Designing an antibody against a Clostridium helix-turn-helix protein

This site poses a problem of mixed chemistry. Charged helix faces lie beside aromatic rings and loops containing asparagine, so a binder must satisfy polar groups while also covering nonpolar surface. The target is an HTH cro/C1-type domain-containing protein from Clostridium, and the binder is an antibody Fv.

Target sequence: MKNNLKKLIAENNANIEEVAKETGIGRTTIYQIMNTKCVPNVEYAFRLSKYFNVLIEELFFSDEEK

Starting binder: VH: QVQLVESGGGVVKPGGSLRVSCVVSGFTVSDDVMHWVRQAPGKGLEWVSSIHQDSSITNYAESVKGRFTISRDNAKNSLYLQMNSLRAEDTAVYYCARQARRSYGRPELPPWGQGTLVTVSS VL: QAVVTQPPSVSGAPGQRVIISCTGSGSNINEEALVHWYQQLPGTAPKLLIYGNDKRASGVPDRFSGSKSGTSASLAITGLQAEDEADYYCQSYQKPHVMVFGGGTKLTVL

Structure prediction before any mutation:
């Protein structure tokens, strides 16, 4: 499963430590998601999509899309 | 169609307080980040504050931090800015703006309101 | 802290092309950043023209176009018309949901 987390961080000038603080997701986990090293659980996916004010499908999608 | 209407502006003395409001109609804003942006007479646009969908995260410009409080009532489609310890440099038209939840092919910042004038004058 | 720079004014004759630049300092406009453009006619609220660097908002004529290269964004207006006389602002994000605006550019149609 692919994602746009790295792109969204760059587009919005996000700070990884602030993302971690506001979402309650560990920094290491955020880096792993950014690098497609892990797939987050639904709760983490929801928190990230809410933080960036995007639809979940804009953030996480199948290999056939985006 | 979405409309944003600001109200509550007026004349207030330095050190005074005022609350401006924004009512959104046309559709539910519960999924949107909301902003206050101001414009002093003859000057450019200045971002003031933002609030996340469930009020969990708020942000403030350094010039207003500690004096202004943003809040929202999603059941009433309303956004508020409580302004305390007002100064002459806070004189401006205050606009509310929504940051619609990003989706493919939609603009991020659709229409703004027409603004409400706050004048801080002795 | 974050500064976004626009020329204070530009001018052009009817039918001409003008370009308004928007340049960030620090990290607020990098290669990945999204830049948005607003038109403000005298006495009115700002109106979205361009979003996401280069996409026109609904109802905006295609003589308005946006582009971005590196840390610099541009709004181009071709076929300049008298009603284009307005203030133009670029906007990006200092951090998520914290906007930063350029100082604005007054366009005069000669």
């Amino acid at each position: 499963m692919k994602n746009n987390l790295k792109k969204l961080i760059a587009e919005n000038n996000a700070n990884i430590e602030e993302v971690a603080k506001e979402t309650g997701i560990g920094r290491t986990t955020i880096y792993q998601i950014m690098n497609t090293k892990c797939v987050p659980n639904v709760e983490y996916a929801f928190r990230l999509s809410k933080y960036f004010n995007v639809l979940i499908e804009e953030l996480f999608f199948s290999d056939e899309e985006k | 169609q979405v409309q944003l209407v600001e109200s509550g502006g007026g004349v207030v003395k330095p050190g005074g307080s005022l609350r401006v409001s924004c009512v959104v109609s046309g559709f539910t804003v519960s999924d949107d980040v909301m902003h206050w942006v101001r414009q002093a007479p003859g000057k450019g646009l200045e971002w003031v504050s933002s609030i996340h969908q469930d009020s969990s995260i708020t942000n403030y410009a350094e010039s207003v931090k500690g004096r202004f409080t943003i809040s929202r009532d999603n059941a009433k489609n309303s956004l508020y800015l409580q302004m305390n310890s007002l100064r002459a440099e806070d004189t401006a038209v205050y606009y509310c703006a929504r940051q619609a939840r990003r989706s493919y092919g939609r603009p991020e910042l659709p229409p703004w309101g027409q603004g409400t004038l706050v004048t801080v004058s002795s | 802290q974050a500064v976004v720079t626009q020329p204070p004014s530009v001018s052009g004759a009817p039918g001409q092309r003008v370009i308004i630049s928007c340049t960030g300092s620090g990290s607020n406009i990098n290669e990945e950043a999204l830049v948005h453009w607003y038109q403000q006619l005298p006495g009115t609220a700002p109106k979205l023209l361009i979003y996401g660097n280069d996409k026109r908002a609904s109802g905006v004529p295609d003589r308005f176009s946006g582009s971005k290269s590196g840390t610099s964004a541009s709004l181009a207006i071709t076929g300049l018309q008298a009603e284009d006389e307005a203030d133009y602002y670029c906007q990006s994000y200092q951090k998520p949901h914290v906007m930063v605006f350029g100082g604005g550019t007054k366009l005069t149609v000669l």

All structures here are computed, and every verdict on binding comes from prediction, not measurement. The prefixes H: and L: mark the antibody's heavy and light chains, each numbered sequentially, and unprefixed residues belong to the target. Each mutant is made from the template, the best design so far, and compared with it.

Should you prioritize H:Asp32 to Pro in CDR-H1 together with H:Asp54 to His in CDR-H2?

Result: No, predicted binding falls. In the template, H:Asp32 grazes Asn53 and H:Asp54 forms a salt bridge with Lys50. The mutant cannot be placed reliably on the target. Losing the negative partner for Lys50 may be responsible, but proline could also distort CDR-H1.

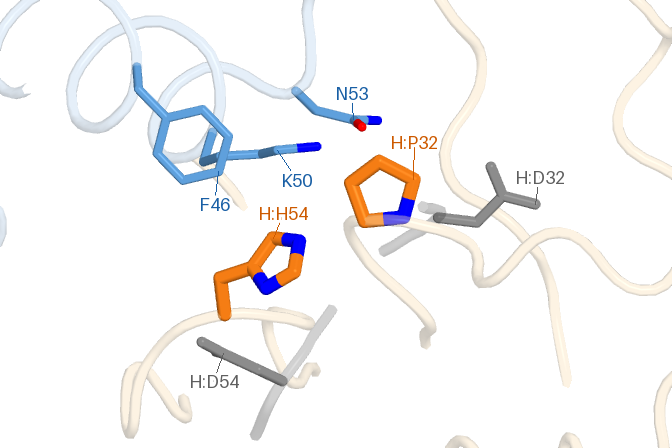
H:Asp32 to Pro and H:Asp54 to His near the target's Phe46, Lys50 and Asn53, with old side chains gray, new ones orange and target residues blue. Dashes in these pictures mark polar contacts in a single prediction; some don't hold up in repeat predictions, and the text doesn't count them.

Suppose H:Arg102 to Tyr in CDR-H3 and L:Asn28 to Ile in CDR-L1 are present. Does this become a poorer binder?

Result: Yes, it is predicted to be poorer. H:Arg102 forms a salt bridge with Glu11, lies against Val54 and pairs its backbone with those of Asn53 and Leu55, though it sits near the like-charged Lys7. L:Asn28 makes a backbone hydrogen bond to Asn13. The mutant's position is uncertain, so the lost charge is only one possible cause.

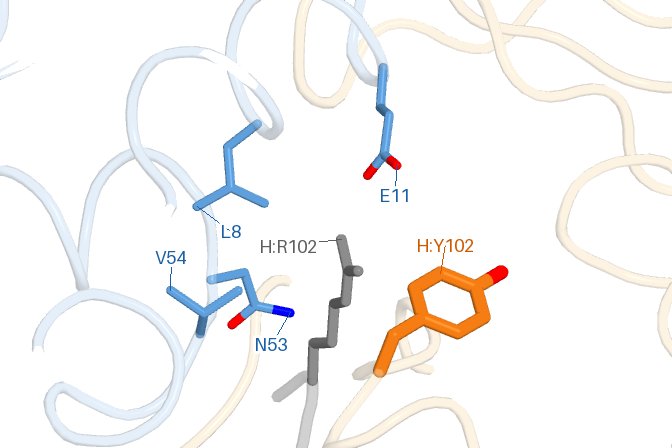
H:Arg102 to Tyr near the target's Leu8, Glu11, Asn53 and Val54.

How do H:Val33 to Arg in CDR-H1 and H:Ser103 to Tyr in CDR-H3 change binding?

Result: They sharply erode predicted binding. The small original side chains rest against Asn53 and Leu55, respectively. Both replacements are much larger and may crowd this target loop, although no dependable model of the complex emerges to show it.

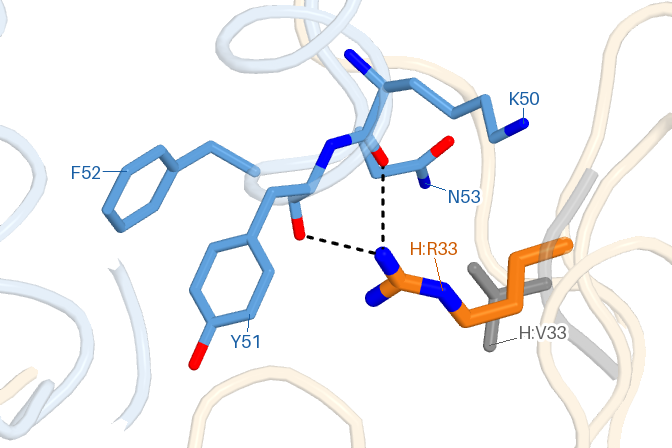
H:Val33 to Arg beside the target's Lys50, Tyr51, Phe52 and Asn53.

Does H:Arg101 to Pro, in CDR-H3, bind better or worse than the template?

Result: Worse, by prediction. The arginine lies along Asn53, Val54 and Leu55, while the mutant finds no convincing placement. Proline is shorter and restricts the backbone, so it probably sacrifices packing and may disturb the neighboring backbone hydrogen bonds.

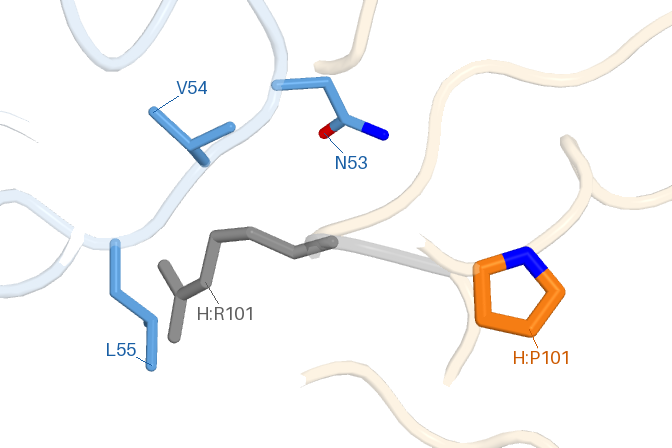
H:Arg101 to Pro, overlaid on the template's pose, with the target's Asn53, Val54 and Leu55.

Does L:Tyr93 to Thr, in CDR-L3, bind less well than the template?

Result: No, it is predicted to bind far better. Threonine keeps the backbone hydrogen bond to Asn13 and adds packing against Asn12. A compact side chain may let this loop sit closer than the ring allows. This mutant becomes the template, and some heavy-chain contacts loosen in its model.

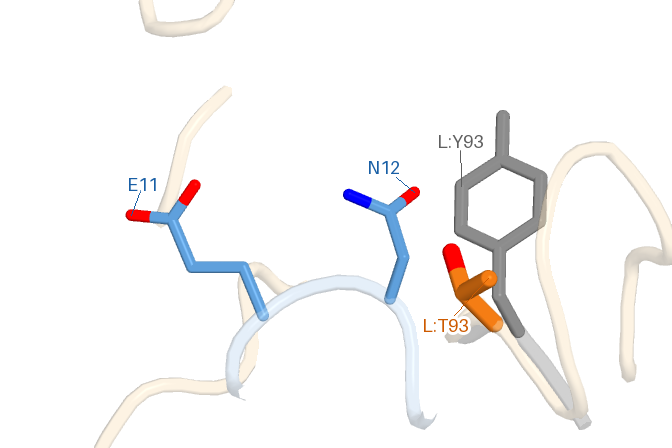
L:Tyr93 to Thr beside the target's Glu11 and Asn12.

Should you prioritize H:Val33 to Ser in CDR-H1 together with L:His97 to Tyr in CDR-L3?

Result: No, predicted binding falls steeply. H:Val33 touches Asn53, while L:His97 hydrogen-bonds to the Tyr51 backbone and leans on Phe52 and Asn53. The mutant's docking is unresolved. Serine offers less packing surface and tyrosine may overreach the histidine's bond, but their effects cannot be separated.

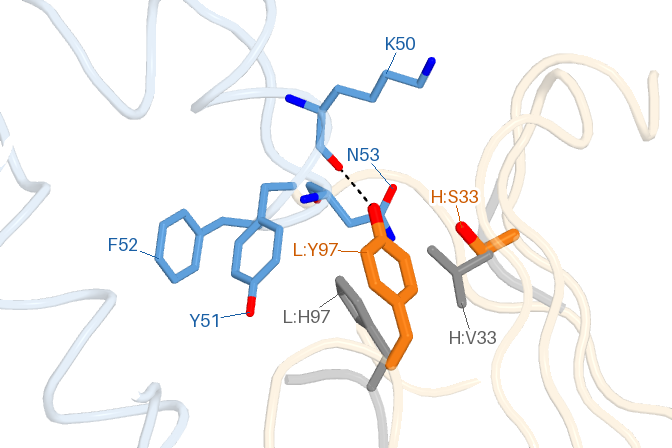
L:His97 to Tyr and H:Val33 to Ser around the target's Lys50, Tyr51, Phe52 and Asn53.

Suppose H:His52 to Val in CDR-H2 and L:Glu32 to Asn in CDR-L1 are present. Does this become a poorer binder?

Result: No, it is modelled as about equal, so the template stays. Valine gives up the histidine's contact with Tyr51, and L:His97 shifts its packing from Phe52 to Tyr51, perhaps compensating. The new asparagine still touches Ala10 but no longer Glu11.

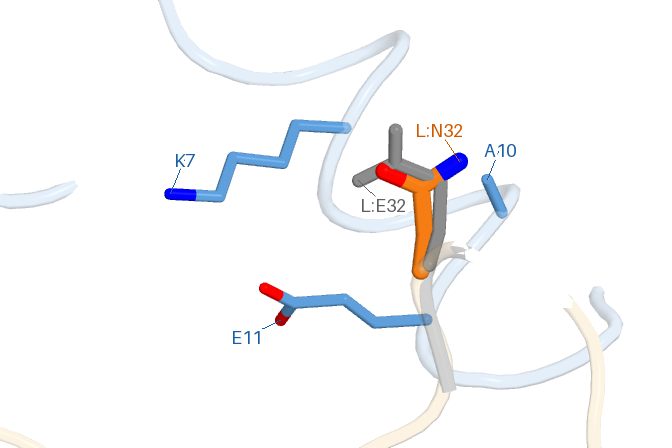
L:Glu32 to Asn near the target's Lys7, Ala10 and Glu11.

How do H:Arg102 to Ile in CDR-H3 and L:His97 to Asn in CDR-L3 change binding?

Result: They erode predicted binding. In this template H:Arg102 only brushes Leu55 and Glu58, and isoleucine brushes just Glu58. The asparagine preserves the hydrogen bond to the Tyr51 backbone but loses the packing on Phe52 and Asn53. The histidine's ring may therefore matter, though the lost arginine could contribute.

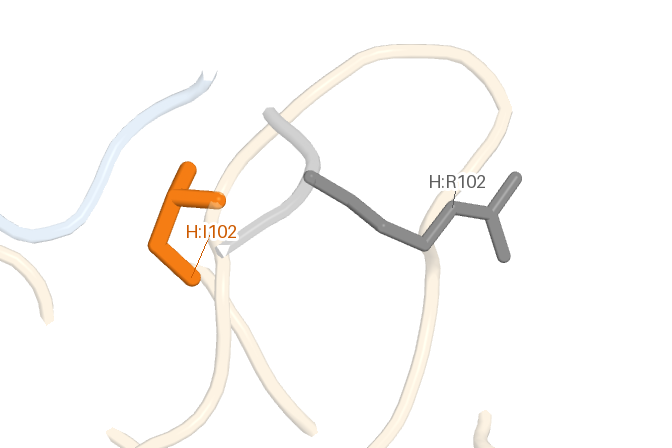
H:Arg102 to Ile, with the template overlaid on the mutant's pose and no target residue near enough to draw.

Does H:Asp54 to Ser in CDR-H2, with H:Arg102 to Glu in CDR-H3, bind better or worse than the template?

Result: Far worse, by prediction. H:Asp54 has no stable contact in this template and H:Arg102 makes only glancing ones, so their contacts explain little. The mutant has no trustworthy pose, but reversing a charge near Glu11 and Glu58 could cause repulsion.

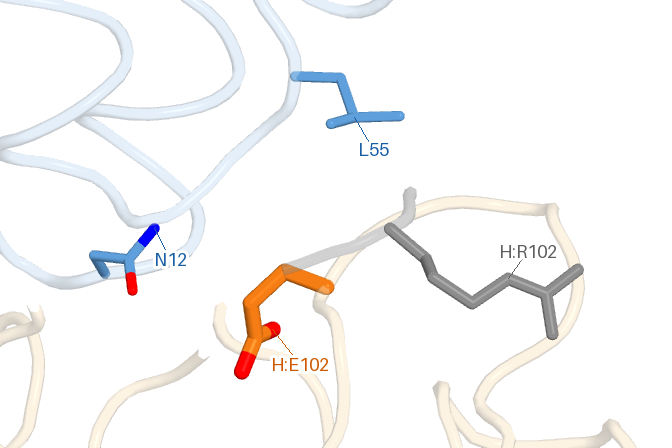
H:Arg102 to Glu, overlaid on the template's pose, with the target's Asn12 and Leu55.

Does L:Asn30 to Phe, in CDR-L1, bind less well than the template?

Result: No, it is expected to bind about as well, and the template stays. Phenylalanine makes no lasting contact, and Asn13 loses its hydrogen bonds with both this position and L:Ser27. A new backbone hydrogen bond between L:Leu34 and Glu11 may offset that.

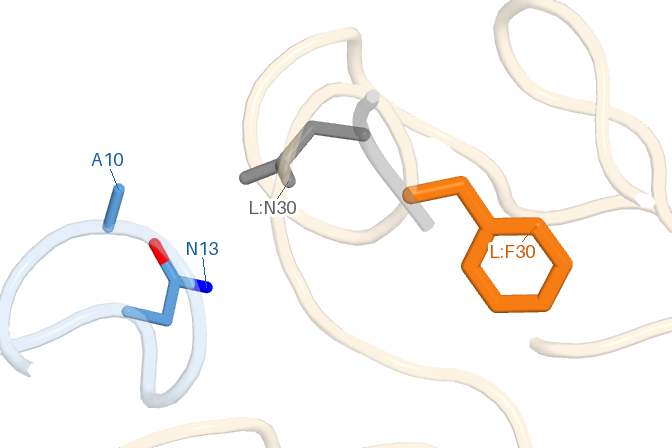
L:Asn30 to Phe near the target's Ala10 and Asn13.

Should you prioritize L:Ser27 to Tyr, in CDR-L1?

Result: There is no particular reason to, as predicted binding is essentially unchanged. The serine's backbone hydrogen bond to Asn13 gives way to a faint touch from tyrosine. That bond appears dispensable, and the template is kept.

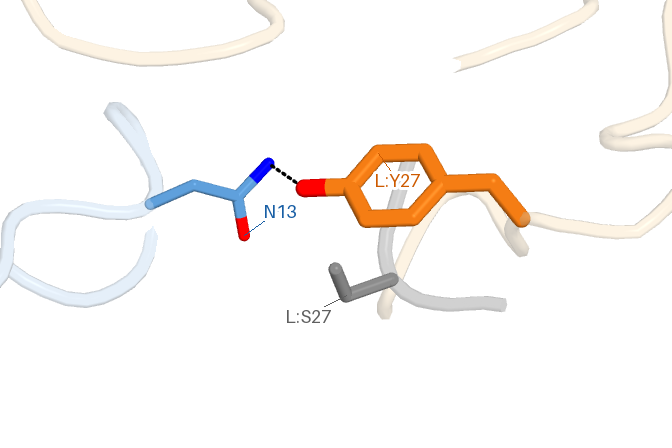
L:Ser27 to Tyr beside the target's Asn13, with the template overlaid on the mutant's pose.

Suppose H:Asp31 to Gly in CDR-H1 and L:Pro96 to Arg in CDR-L3 are present. Does this become a poorer binder?

Result: Yes, a much poorer one is predicted. H:Asp31 merely skims Asn53, whereas L:Pro96 nestles among Asn12, Ala14 and Tyr51. No reliable complex emerges for the mutant. A long, charged arginine seems ill suited to the proline's niche, although glycine may also loosen CDR-H1.

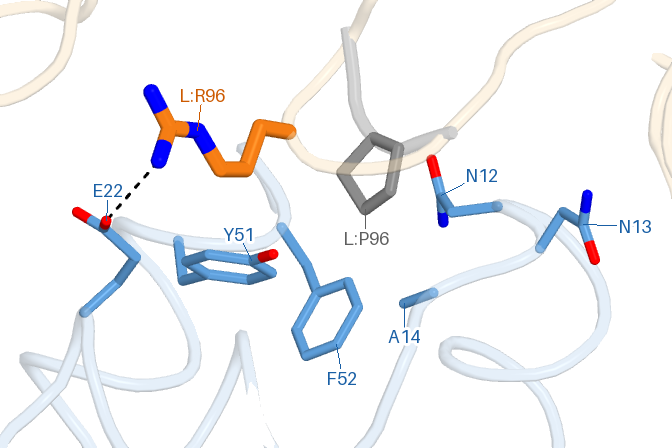
L:Pro96 to Arg among the target's Asn12, Asn13, Ala14, Glu22, Tyr51 and Phe52.

How do H:Asp32 to Phe in CDR-H1 and L:Ser27 to Asn in CDR-L1 change binding?

Result: They erode predicted binding. Phenylalanine grazes Asn53 as aspartate does, and asparagine retains the backbone hydrogen bond to Asn13. These contacts do not account for the decline.

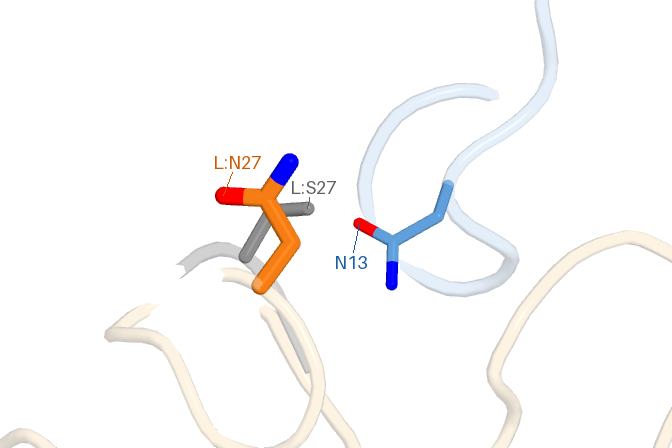
L:Ser27 to Asn next to the target's Asn13.

Does H:His52 to Leu in CDR-H2, with H:Tyr104 to Arg in CDR-H3, bind better or worse than the template?

Result: Better, by prediction. Leucine loses the contact with Tyr51, and L:His97 again moves from Phe52 to Tyr51. Where the tyrosine barely reaches Leu8 and Glu11, arginine makes a backbone hydrogen bond to Glu58. L:Asn30 also gains a bond to the Ala10 backbone. Positive charge plausibly suits this acidic patch, but neither replacement is tested alone. Both enter the template.

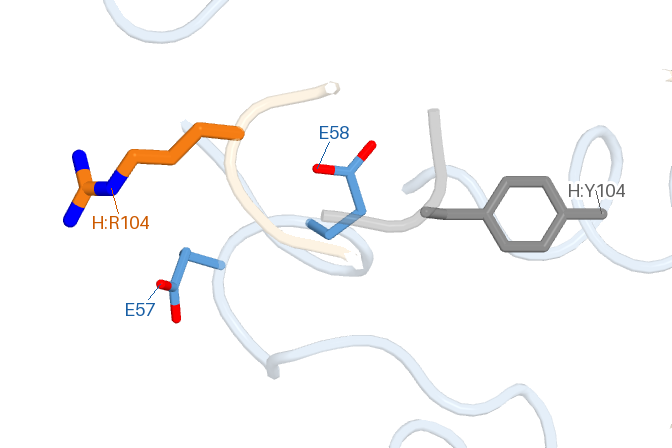
H:Tyr104 to Arg near the target's Glu57 and Glu58, with the preceding template overlaid on the mutant's pose.

Does L:Asn28 to Tyr with L:Leu34 to Tyr, both in CDR-L1, bind less well than the template?

Result: Yes, it is predicted to bind far less well. L:Tyr28 only skims Asn13, as the asparagine does. L:Tyr34 keeps the leucine's packing on Glu11 and adds hydrogen bonds to Lys7 and Glu11. Elsewhere, L:Lys95 gains a salt bridge with Glu18, while L:Asn30 loses its bond to Ala10. The contacts hardly explain so large a drop, and they show that added bonds need not improve a design.

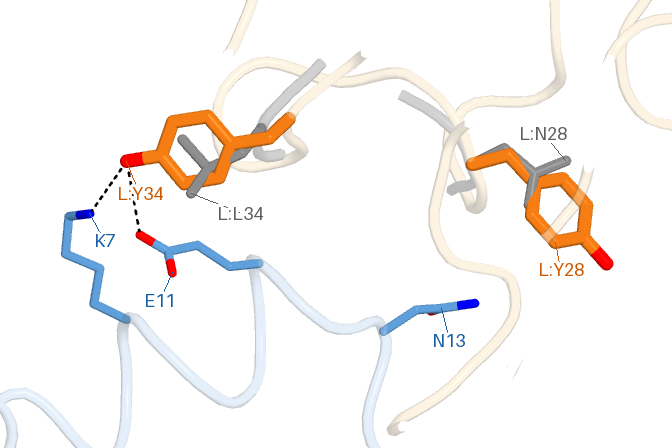
L:Leu34 to Tyr and L:Asn28 to Tyr near the target's Lys7, Glu11 and Asn13.

Should you prioritize H:Gln53 to Pro in CDR-H2 together with H:Arg104 to Lys in CDR-H3?

Result: Yes, predicted binding rises. Proline packs against the target's Asn53 in place of the glutamine's hydrogen bond. Asn53 also trades backbone hydrogen bonds with H:Gln99 and H:Ala100 for one with H:Asp31, and L:His97 returns from Tyr51 to Phe52. Lysine stays positive but scarcely contacts Glu58. A better fit around Asn53 is plausible, though the credit cannot be divided. Both replacements are kept.

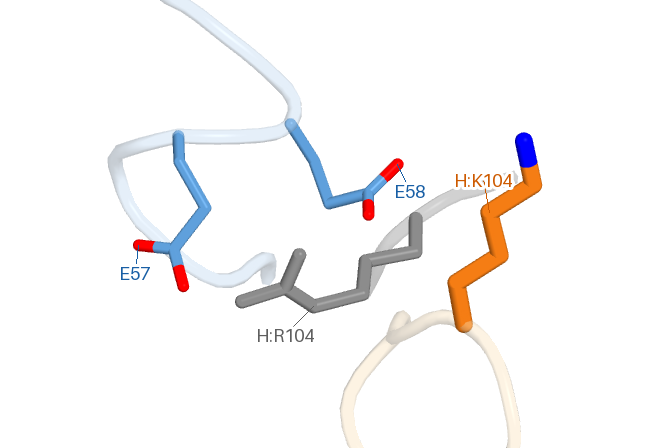
H:Arg104 to Lys near the target's Glu57 and Glu58.

This last mutant is the best design overall, with a confidently modelled interface and far better predicted binding than the start. It carries L:Tyr93 to Thr, H:His52 to Leu, H:Gln53 to Pro and H:Tyr104 to Lys.

Final binder: VH: QVQLVESGGGVVKPGGSLRVSCVVSGFTVSDDVMHWVRQAPGKGLEWVSSILPDSSITNYAESVKGRFTISRDNAKNSLYLQMNSLRAEDTAVYYCARQARRSKGRPELPPWGQGTLVTVSS VL: QAVVTQPPSVSGAPGQRVIISCTGSGSNINEEALVHWYQQLPGTAPKLLIYGNDKRASGVPDRFSGSKSGTSASLAITGLQAEDEADYYCQSTQKPHVMVFGGGTKLTVL

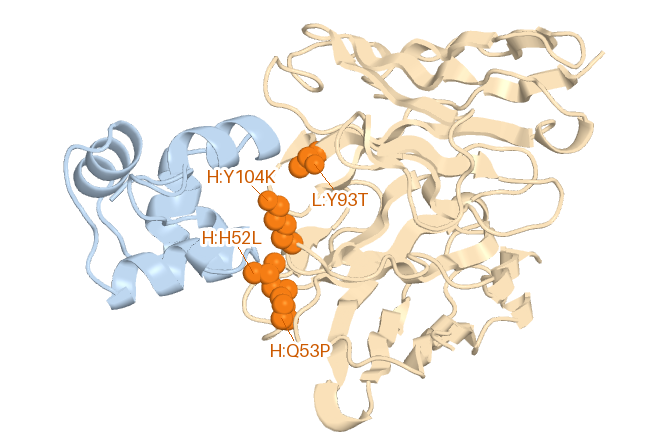
The final complex, with the target pale blue, the binder pale orange and side chains that differ from the start as orange spheres.

What does this target want? Around Asn12, Ala14 and Tyr51, the predictions favor compact CDR-L3 side chains: L:Thr93, the clearest single gain, and L:Pro96. Beside them, L:His97 supplies both a hydrogen bond to the Tyr51 backbone and a ring against Phe52.

Along Asn53 to Leu55, they favor modest side chains at H:Val33, H:Pro53 and H:Ser103, the long H:Arg101, and backbone pairing from H:Arg102. Complementary charges complete the final model, with H:Arg102 at Glu11, H:Asp54 at Lys50 and, less certainly, a basic residue at H:104 near Glu58. H:52, L:27, L:30 and L:32 appear more tolerant of change.

The predictions disfavor proline at H:101. With less certainty, because these replacements come in pairs, they also disfavor removing the positive charge at H:102, replacing H:Asp32, H:Asp54 or L:His97, and adding bulk at H:33, H:103, L:34 or L:96.